A binder at this site on HapK, a REDY-like protein from Amnibacterium, faces a mixed chemical problem. Hydrophobic side chains on the target's helices lie among charged groups on its helices, loops and strands, so covering the greasy surface also means accommodating charges that would otherwise sit in water.

Target sequence: MLRAVYVRTLKEGVTDDEYIDAWMPEGTAREDYPARVTVSHSTVDERSTVTVFEFEGDPEHVLDDLGALVRPDWRDRVGALVEHTDVETIFVETVSYGSVEAPASA

Starting design, a 66-residue minibinder: NESFWQSLARKAPEMFWSGDSAVQHFIEIIKYRGVKAEEEKEEALKQAREYFSPEDVERVRKVLEQ

The two are predicted to dock like this:
Amino acid sequence: MLRAVYVRTLKEGVTDDEYIDAWMPEGTAREDYPARVTVSHSTVDERSTVTVFEFEGDPEHVLDDLGALVRPDWRDRVGALVEHTDVETIFVETVSYGSVEAPASA
Amino acid sequence: NESFWQSLARKAPEMFWSGDSAVQHFIEIIKYRGVKAEEEKEEALKQAREYFSPEDVERVRKVLEQ
């Protein structure tokens, strides 16, 4: 399991849909996306977000795999929505255990 | 047409915002692969010189000497 992690500070007023549309390949539905993606917001600074791409693969080919997950012009489009990128790195999962139960209330 | 190291060195600046992150990823792949053969070290360093700053190339060189 590989995780490509991007912590970005979005410009004021940028929505999750605008952000995702900036890098999501045109004509691909989210349910058909060939990786799991999460976008999360800081509980302290709402403009601080983390995007995680999760997929199986070899670390040596990870840049090819990521390149296939985004549209060709993603840098310019994301750059228009982002003040800065604070973290960008790729992790290899080495330990996994436990489970998360859904909360009883919404 | 591209060697493994040429492809990696070209793509890292495309997938990362900063040159620091790009060269750090290149270094992590050197460590992951466990590069020991002198021919492979020479190819990795050659490609790093084509795509990274001289300062970042020095970082690559130091890792390859370990």

Nothing here is measured in a lab; the structures and the outcomes are all computed predictions.

The starting binder meets the target with two helices and the loop between them. On its first helix, F4 rests on target E60, L8 on target L63, and K11 forms a salt bridge with target D64, while M15 covers target L63, L66, G67 and W74. The loop, F16 through S18, makes backbone hydrogen bonds to target R75 and E88. On the second helix, S21 hydrogen-bonds to target E88, H25 touches target L63, and I29, Y32 and R33 gather around target E60. Each candidate is made from, and compared with, the reference, meaning the best design so far.

W17F+Q24E is a better predicted binder than the start and becomes the reference. In the binder's loop, tryptophan lies against target R75, V78, G79 and T85; phenylalanine trades T85 for W74 and keeps the backbone hydrogen bond to target E88. Neighboring F16 loses touch with target I90. Position 24, on the second helix, has no lasting target contact with either side chain, so a better fit of the smaller ring is plausible, though the edits are not separated.

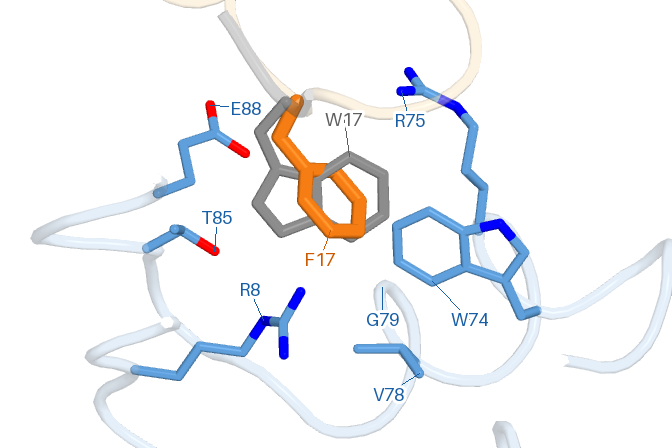
W17F is shown among target R8, W74, R75, V78, G79, T85 and E88, with the old side chain gray, the new one orange and target residues blue. The close-ups each come from a single predicted structure, whose polar contacts are dashed; the description keeps to bonds found in a majority of the models.

F17N is disfavored by the calculation. The phenyl ring that covers target W74, R75, V78 and G79 gives way to a small polar amide, and the binder can no longer be placed reliably. Loss of hydrophobic cover is the likely cause.

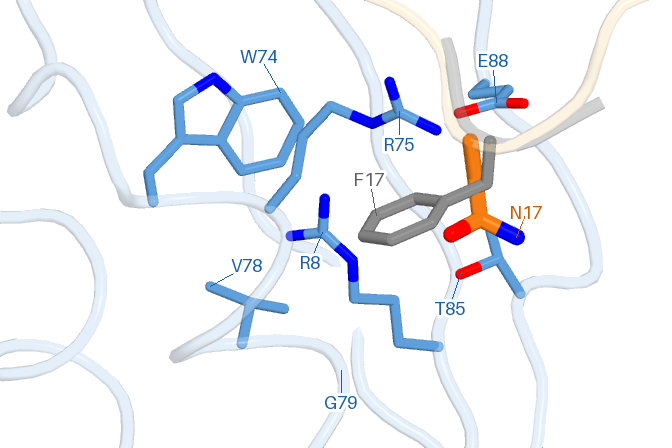
F17N is shown with target W74, R75, V78, G79 and E88.

F4K+F16R is a far poorer predicted binder. In the reference, F4 leans on target E60, and F16 lies against target L63 and E88. Positive charges might seem suited to those acidic neighbors, but no dependable bound structure emerges. The rings may supply packing that flexible, charged chains cannot, although either edit could be responsible.

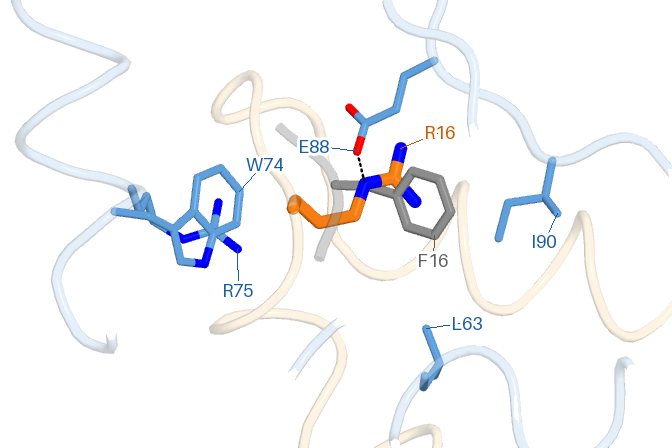
F16R is shown with target L63, W74, R75, E88 and I90.

P13Q+R33H leaves the prediction essentially unchanged and is not carried forward. Position 13, on the first helix, only grazes target R75 in either form. Histidine at 33 replaces the salt bridge to target E60 with a hydrogen bond and packing, while binder L8 loses its contact with target L63. A neutral polar partner may therefore serve E60 adequately.

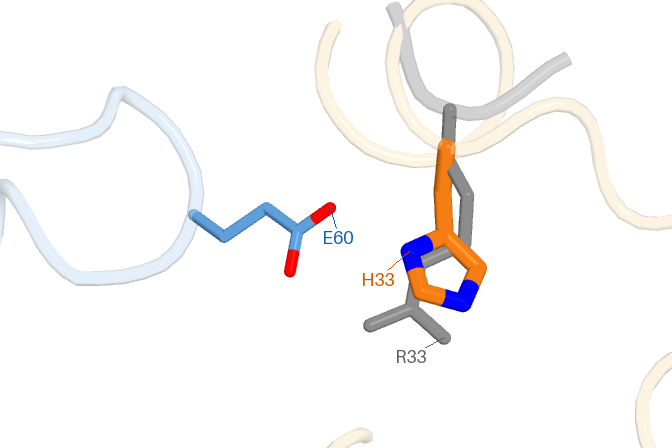
R33H is shown beside target E60.

The calculation strongly disfavors L8V+M15I+F17R+Y32V. The original side chains span the site, with L8 and M15 on target L63, F17 on the target's W74 to G79 stretch, and Y32 on target P59 and E60. The candidate's placement is too uncertain to read. Three β-branched residues in helices and a charge in place of a ring offer several possible causes.

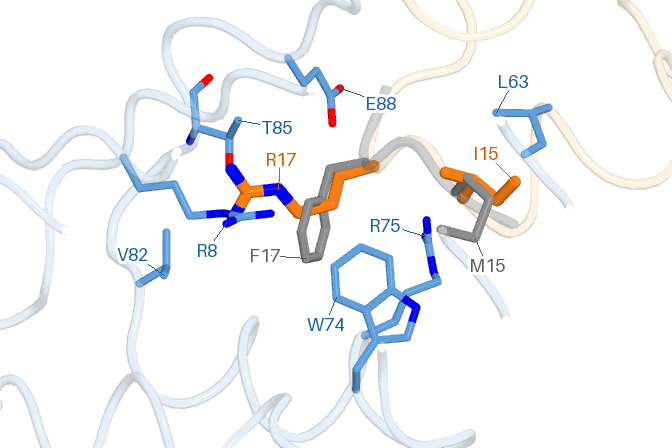
F17R and M15I are overlaid on the earlier design's pose, near target L63, W74, R75 and E88.

With L8N+K11E, the design is a much poorer predicted binder. Both first-helix residues originally touch target L63, and K11 also pairs with target D64. No trustworthy complex is predicted, but chemistry suggests two costs: asparagine puts a polar group against leucine, and glutamate turns an attractive charge pair into a repulsive one.

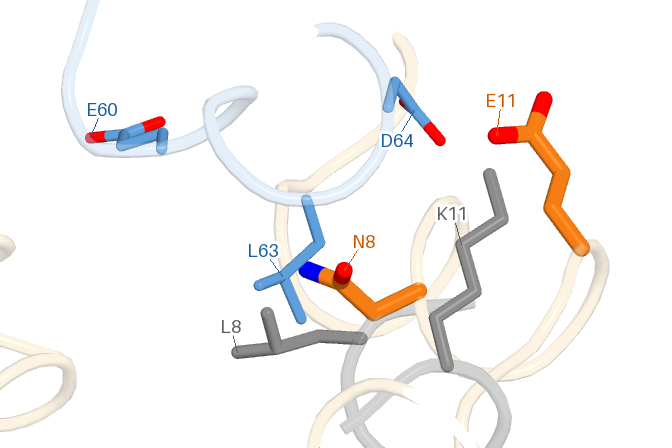
K11E and L8N are overlaid on the earlier design's pose, with target E60, L63 and D64.

F16Y+H25I+I29H+Y32L is heavily disfavored. In the reference, F16 and H25 both reach target L63, while I29 and Y32 line the target loop at E60. The edits reshape the binder's loop and much of its second-helix face at once, and without a credible bound arrangement the loss cannot be traced to any one of them.

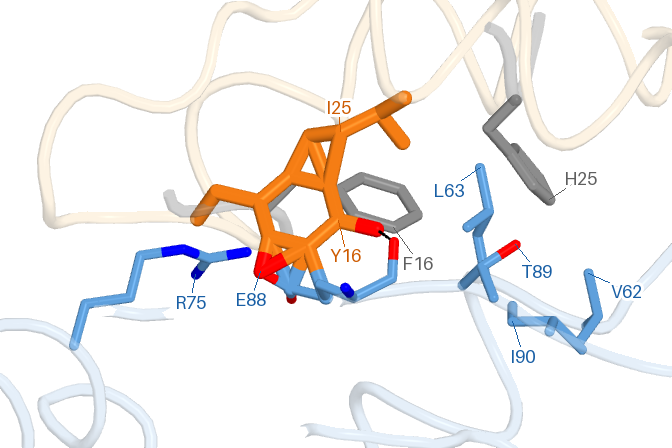
F16Y and H25I are shown with target V62, L63, R75, E88, T89 and I90.

M15K alone makes a far poorer predicted binder. Methionine reaches from the first helix into the patch formed by target L63, L66, G67 and W74. Lysine is also long and flexible, yet the binder's position becomes uncertain, probably because the charged tip would have to shed water in nonpolar surroundings.

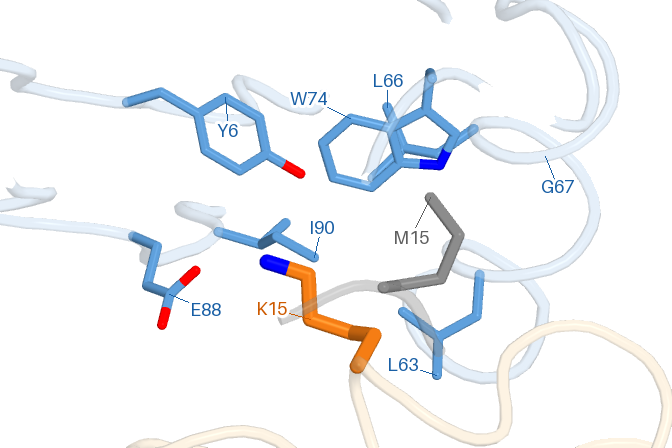
M15K is overlaid on the earlier design's pose, among target Y6, L63, L66, G67 and W74.

Y32F is disfavored relative to the reference. The second-helix ring still lies on target P59 and E60, and binder R33 even adds packing against E60. The tyrosine hydroxyl appears to matter, but the contacts do not explain why.

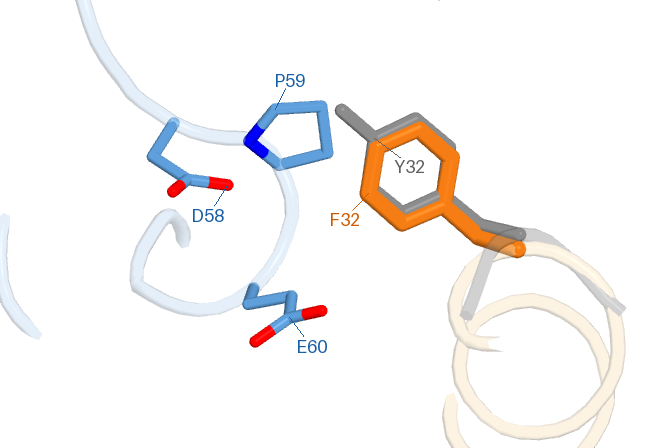
Y32F is shown with target D58, P59 and E60.

K11R+E14G comes out as a much poorer predicted binder. In the reference, K11 touches target L63 and pairs with D64, whereas E14 merely brushes target W74 and R75. The candidate has no well-defined binding mode despite keeping the positive charge. Arginine's broader head may fit badly, or glycine may loosen the first helix.

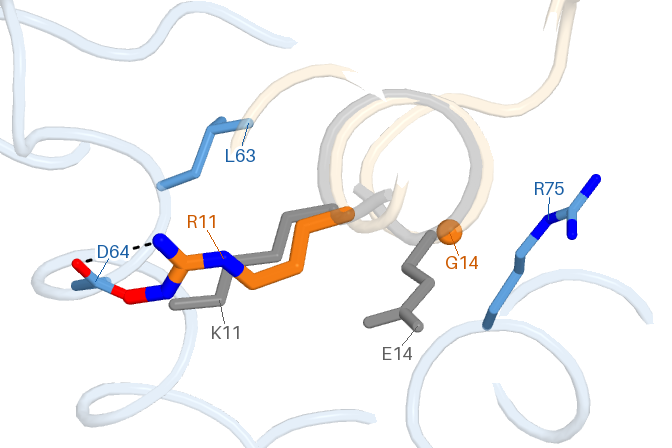
K11R and E14G are shown with target L63, D64 and R75.

S18R is strongly disfavored by the calculation. This loop serine holds target E88 through both backbone and side-chain hydrogen bonds in the reference. Arginine offers a complementary charge, but the complex is no longer predicted with confidence, which suggests that small size and close hydrogen-bond geometry count for more here.

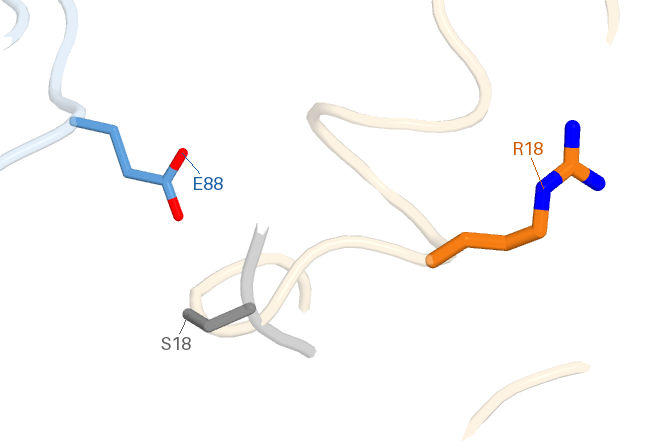
S18R is overlaid on the earlier design's pose beside target E88.

F4Y+M15Q+G19P+I29M is favored, and all four edits pass into the new reference. Y4 adds a hydrogen bond to the backbone of target E60 and touches both E60 and H61. Q15 keeps target L63 and L66 but gives up G67 and W74. M29 only skims target P59 and E60, while binder R33 gains packing on E60. P19 makes no persistent target contact, though it may stiffen the start of the second helix. No single edit can take the credit, but in this company position 15 tolerates a neutral amide.

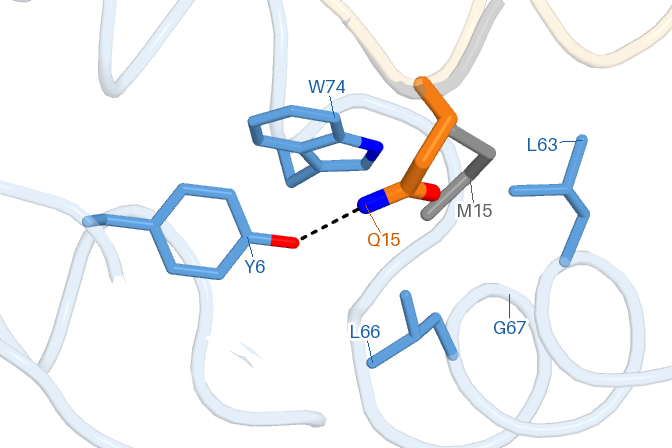
M15Q is shown with target Y6, L63, L66, G67 and W74.

P13L yields a better predicted binder and is carried forward. By now binder position 13 makes a backbone hydrogen bond to target R75, and leucine preserves it, while Y4 loses its contact with target H61. These contacts do not account for the gain. One possibility is that removing proline lets the end of the first helix settle more comfortably.

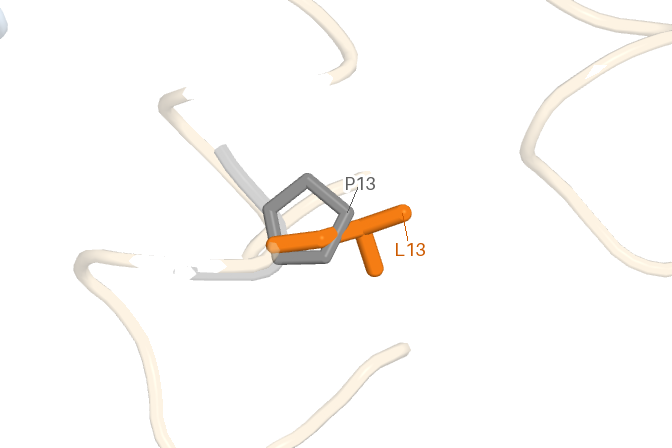
P13L is shown with no target residue near enough to be drawn.

R33S is a poorer predicted binder than this reference. Arginine extends from the second helix to lie along target E60 and form a salt bridge with it. Serine hardly reaches the glutamate, so the lost pairing and packing are the probable cost.

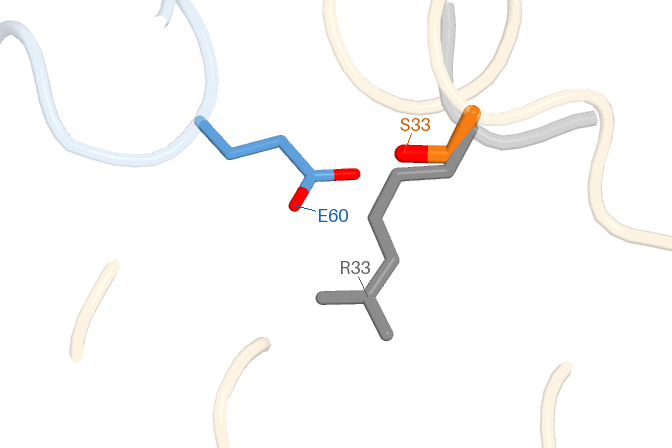
R33S is shown beside target E60.

The calculation heavily disfavors L8I+K11Y+E14F+Q15H. In the reference, L8, K11 and Q15 all meet target L63, K11 pairs with target D64, and the backbone of E14 bonds to target R75. The edited binder cannot be positioned with any certainty. Losing the salt bridge and crowding the first helix with rings are both plausible causes.

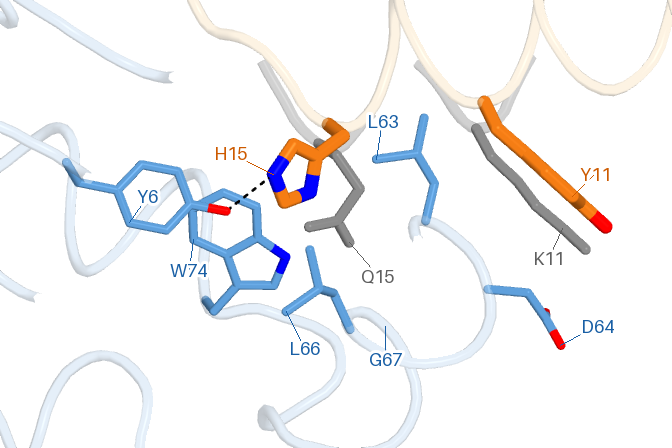
Q15H and K11Y are shown with target L63, D64, L66, G67 and W74.

R33A is disfavored. Alanine gives up the salt bridge and packing at target E60 and keeps no stable contact of its own. Together with the serine loss and the level result of the histidine-containing candidate, this suggests that binder position 33 needs a polar group long enough to engage E60.

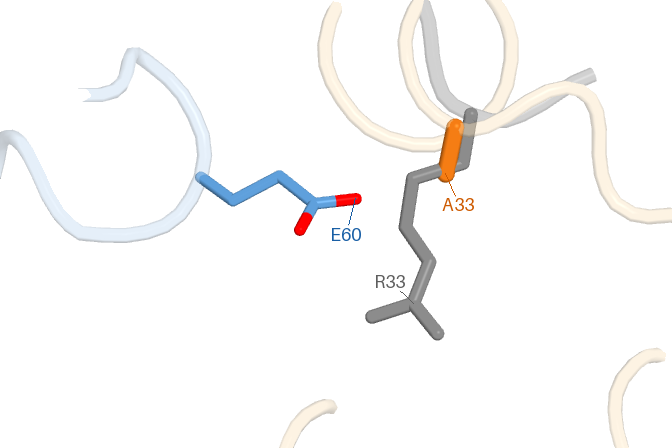
R33A is shown beside target E60.

Y4F+L13Y+E14Q+F17Y is a far poorer predicted binder. F4 rests on target E60 without the hydrogen bond to its backbone, and Y13 loses the backbone bond to target R75, although Q14 keeps its own. Y17 retains the bond to target E88 and adds one to the backbone of R75, but its packing shrinks from target R8, W74, R75, V78 and G79 to R75 alone. Elsewhere, binder L8 leaves target L63, Q15 bonds to that residue's backbone, and M29 settles on target E60. The new hydroxyl may push the ring at 17 off its patch, but the other edits could share the blame.

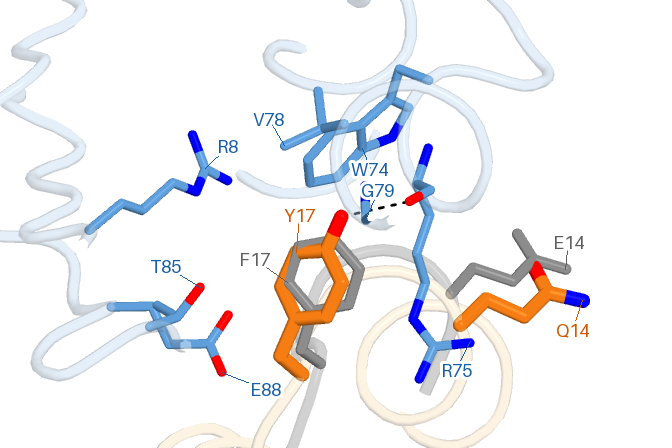
F17Y and E14Q are shown with target R8, W74, R75, V78, G79 and E88.

With F17L, the design is a poorer predicted binder. Leucine keeps target W74 and R75 and the backbone bond to E88, but no longer reaches target R8, V78 or G79. Binder E14 also loses its backbone bond to target R75, while M29 gains contact with target E60. Hydrophobicity alone seems insufficient, and the breadth of the phenyl ring probably matters.

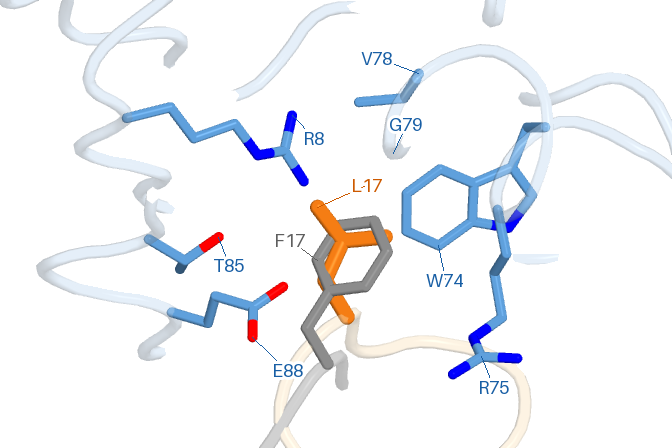
F17L is shown with target R8, W74, R75, V78, G79 and E88.

The best design overall is the reference established by P13L, which carries F4Y+P13L+M15Q+W17F+G19P+Q24E+I29M. It is a far better predicted binder than the start, and its interface is modelled with confidence.

Final sequence: NESYWQSLARKALEQFFSPDSAVEHFIEMIKYRGVKAEEEKEEALKQAREYFSPEDVERVRKVLEQ

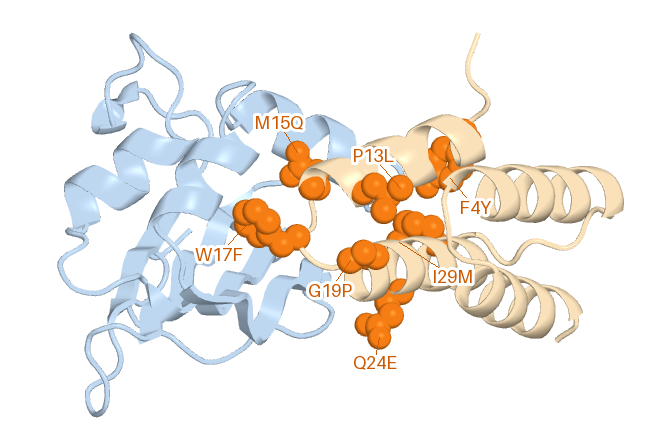
The whole final complex is shown with the target pale blue, the binder pale orange and the side chains that differ from the start as orange spheres.

The predictions favor a binder whose loop sets a phenyl ring at position 17 against target R8, W74, R75, V78 and G79. Leucine and asparagine each do worse there, and the designs with tryptophan, tyrosine or arginine also trail, though with other differences present. Around that ring, the backbone of binder residues 13, 14 and 16 holds target R75, while the backbone of 17 and 18 and the side chain of S21 hold target E88. Leucine is preferred to proline at 13, and small serine is strongly preferred to arginine at 18.

Around target L63, the favored arrangement is binder L8, F16, H25 and an uncharged, flexible methionine or glutamine at 15, with K11 reaching on to target D64. Apart from the rejection of lysine at 15, that evidence comes from combined edits. At target P59 and E60, the predictions favor tyrosine at binder position 32 and a long polar partner such as arginine at 33, accompanied in the best design by a hydrogen bond from Y4. They argue against shortening 33 to serine or alanine, removing the hydroxyl at 32, and placing positive charge in binder positions 15 through 18, however inviting the nearby target E88 looks.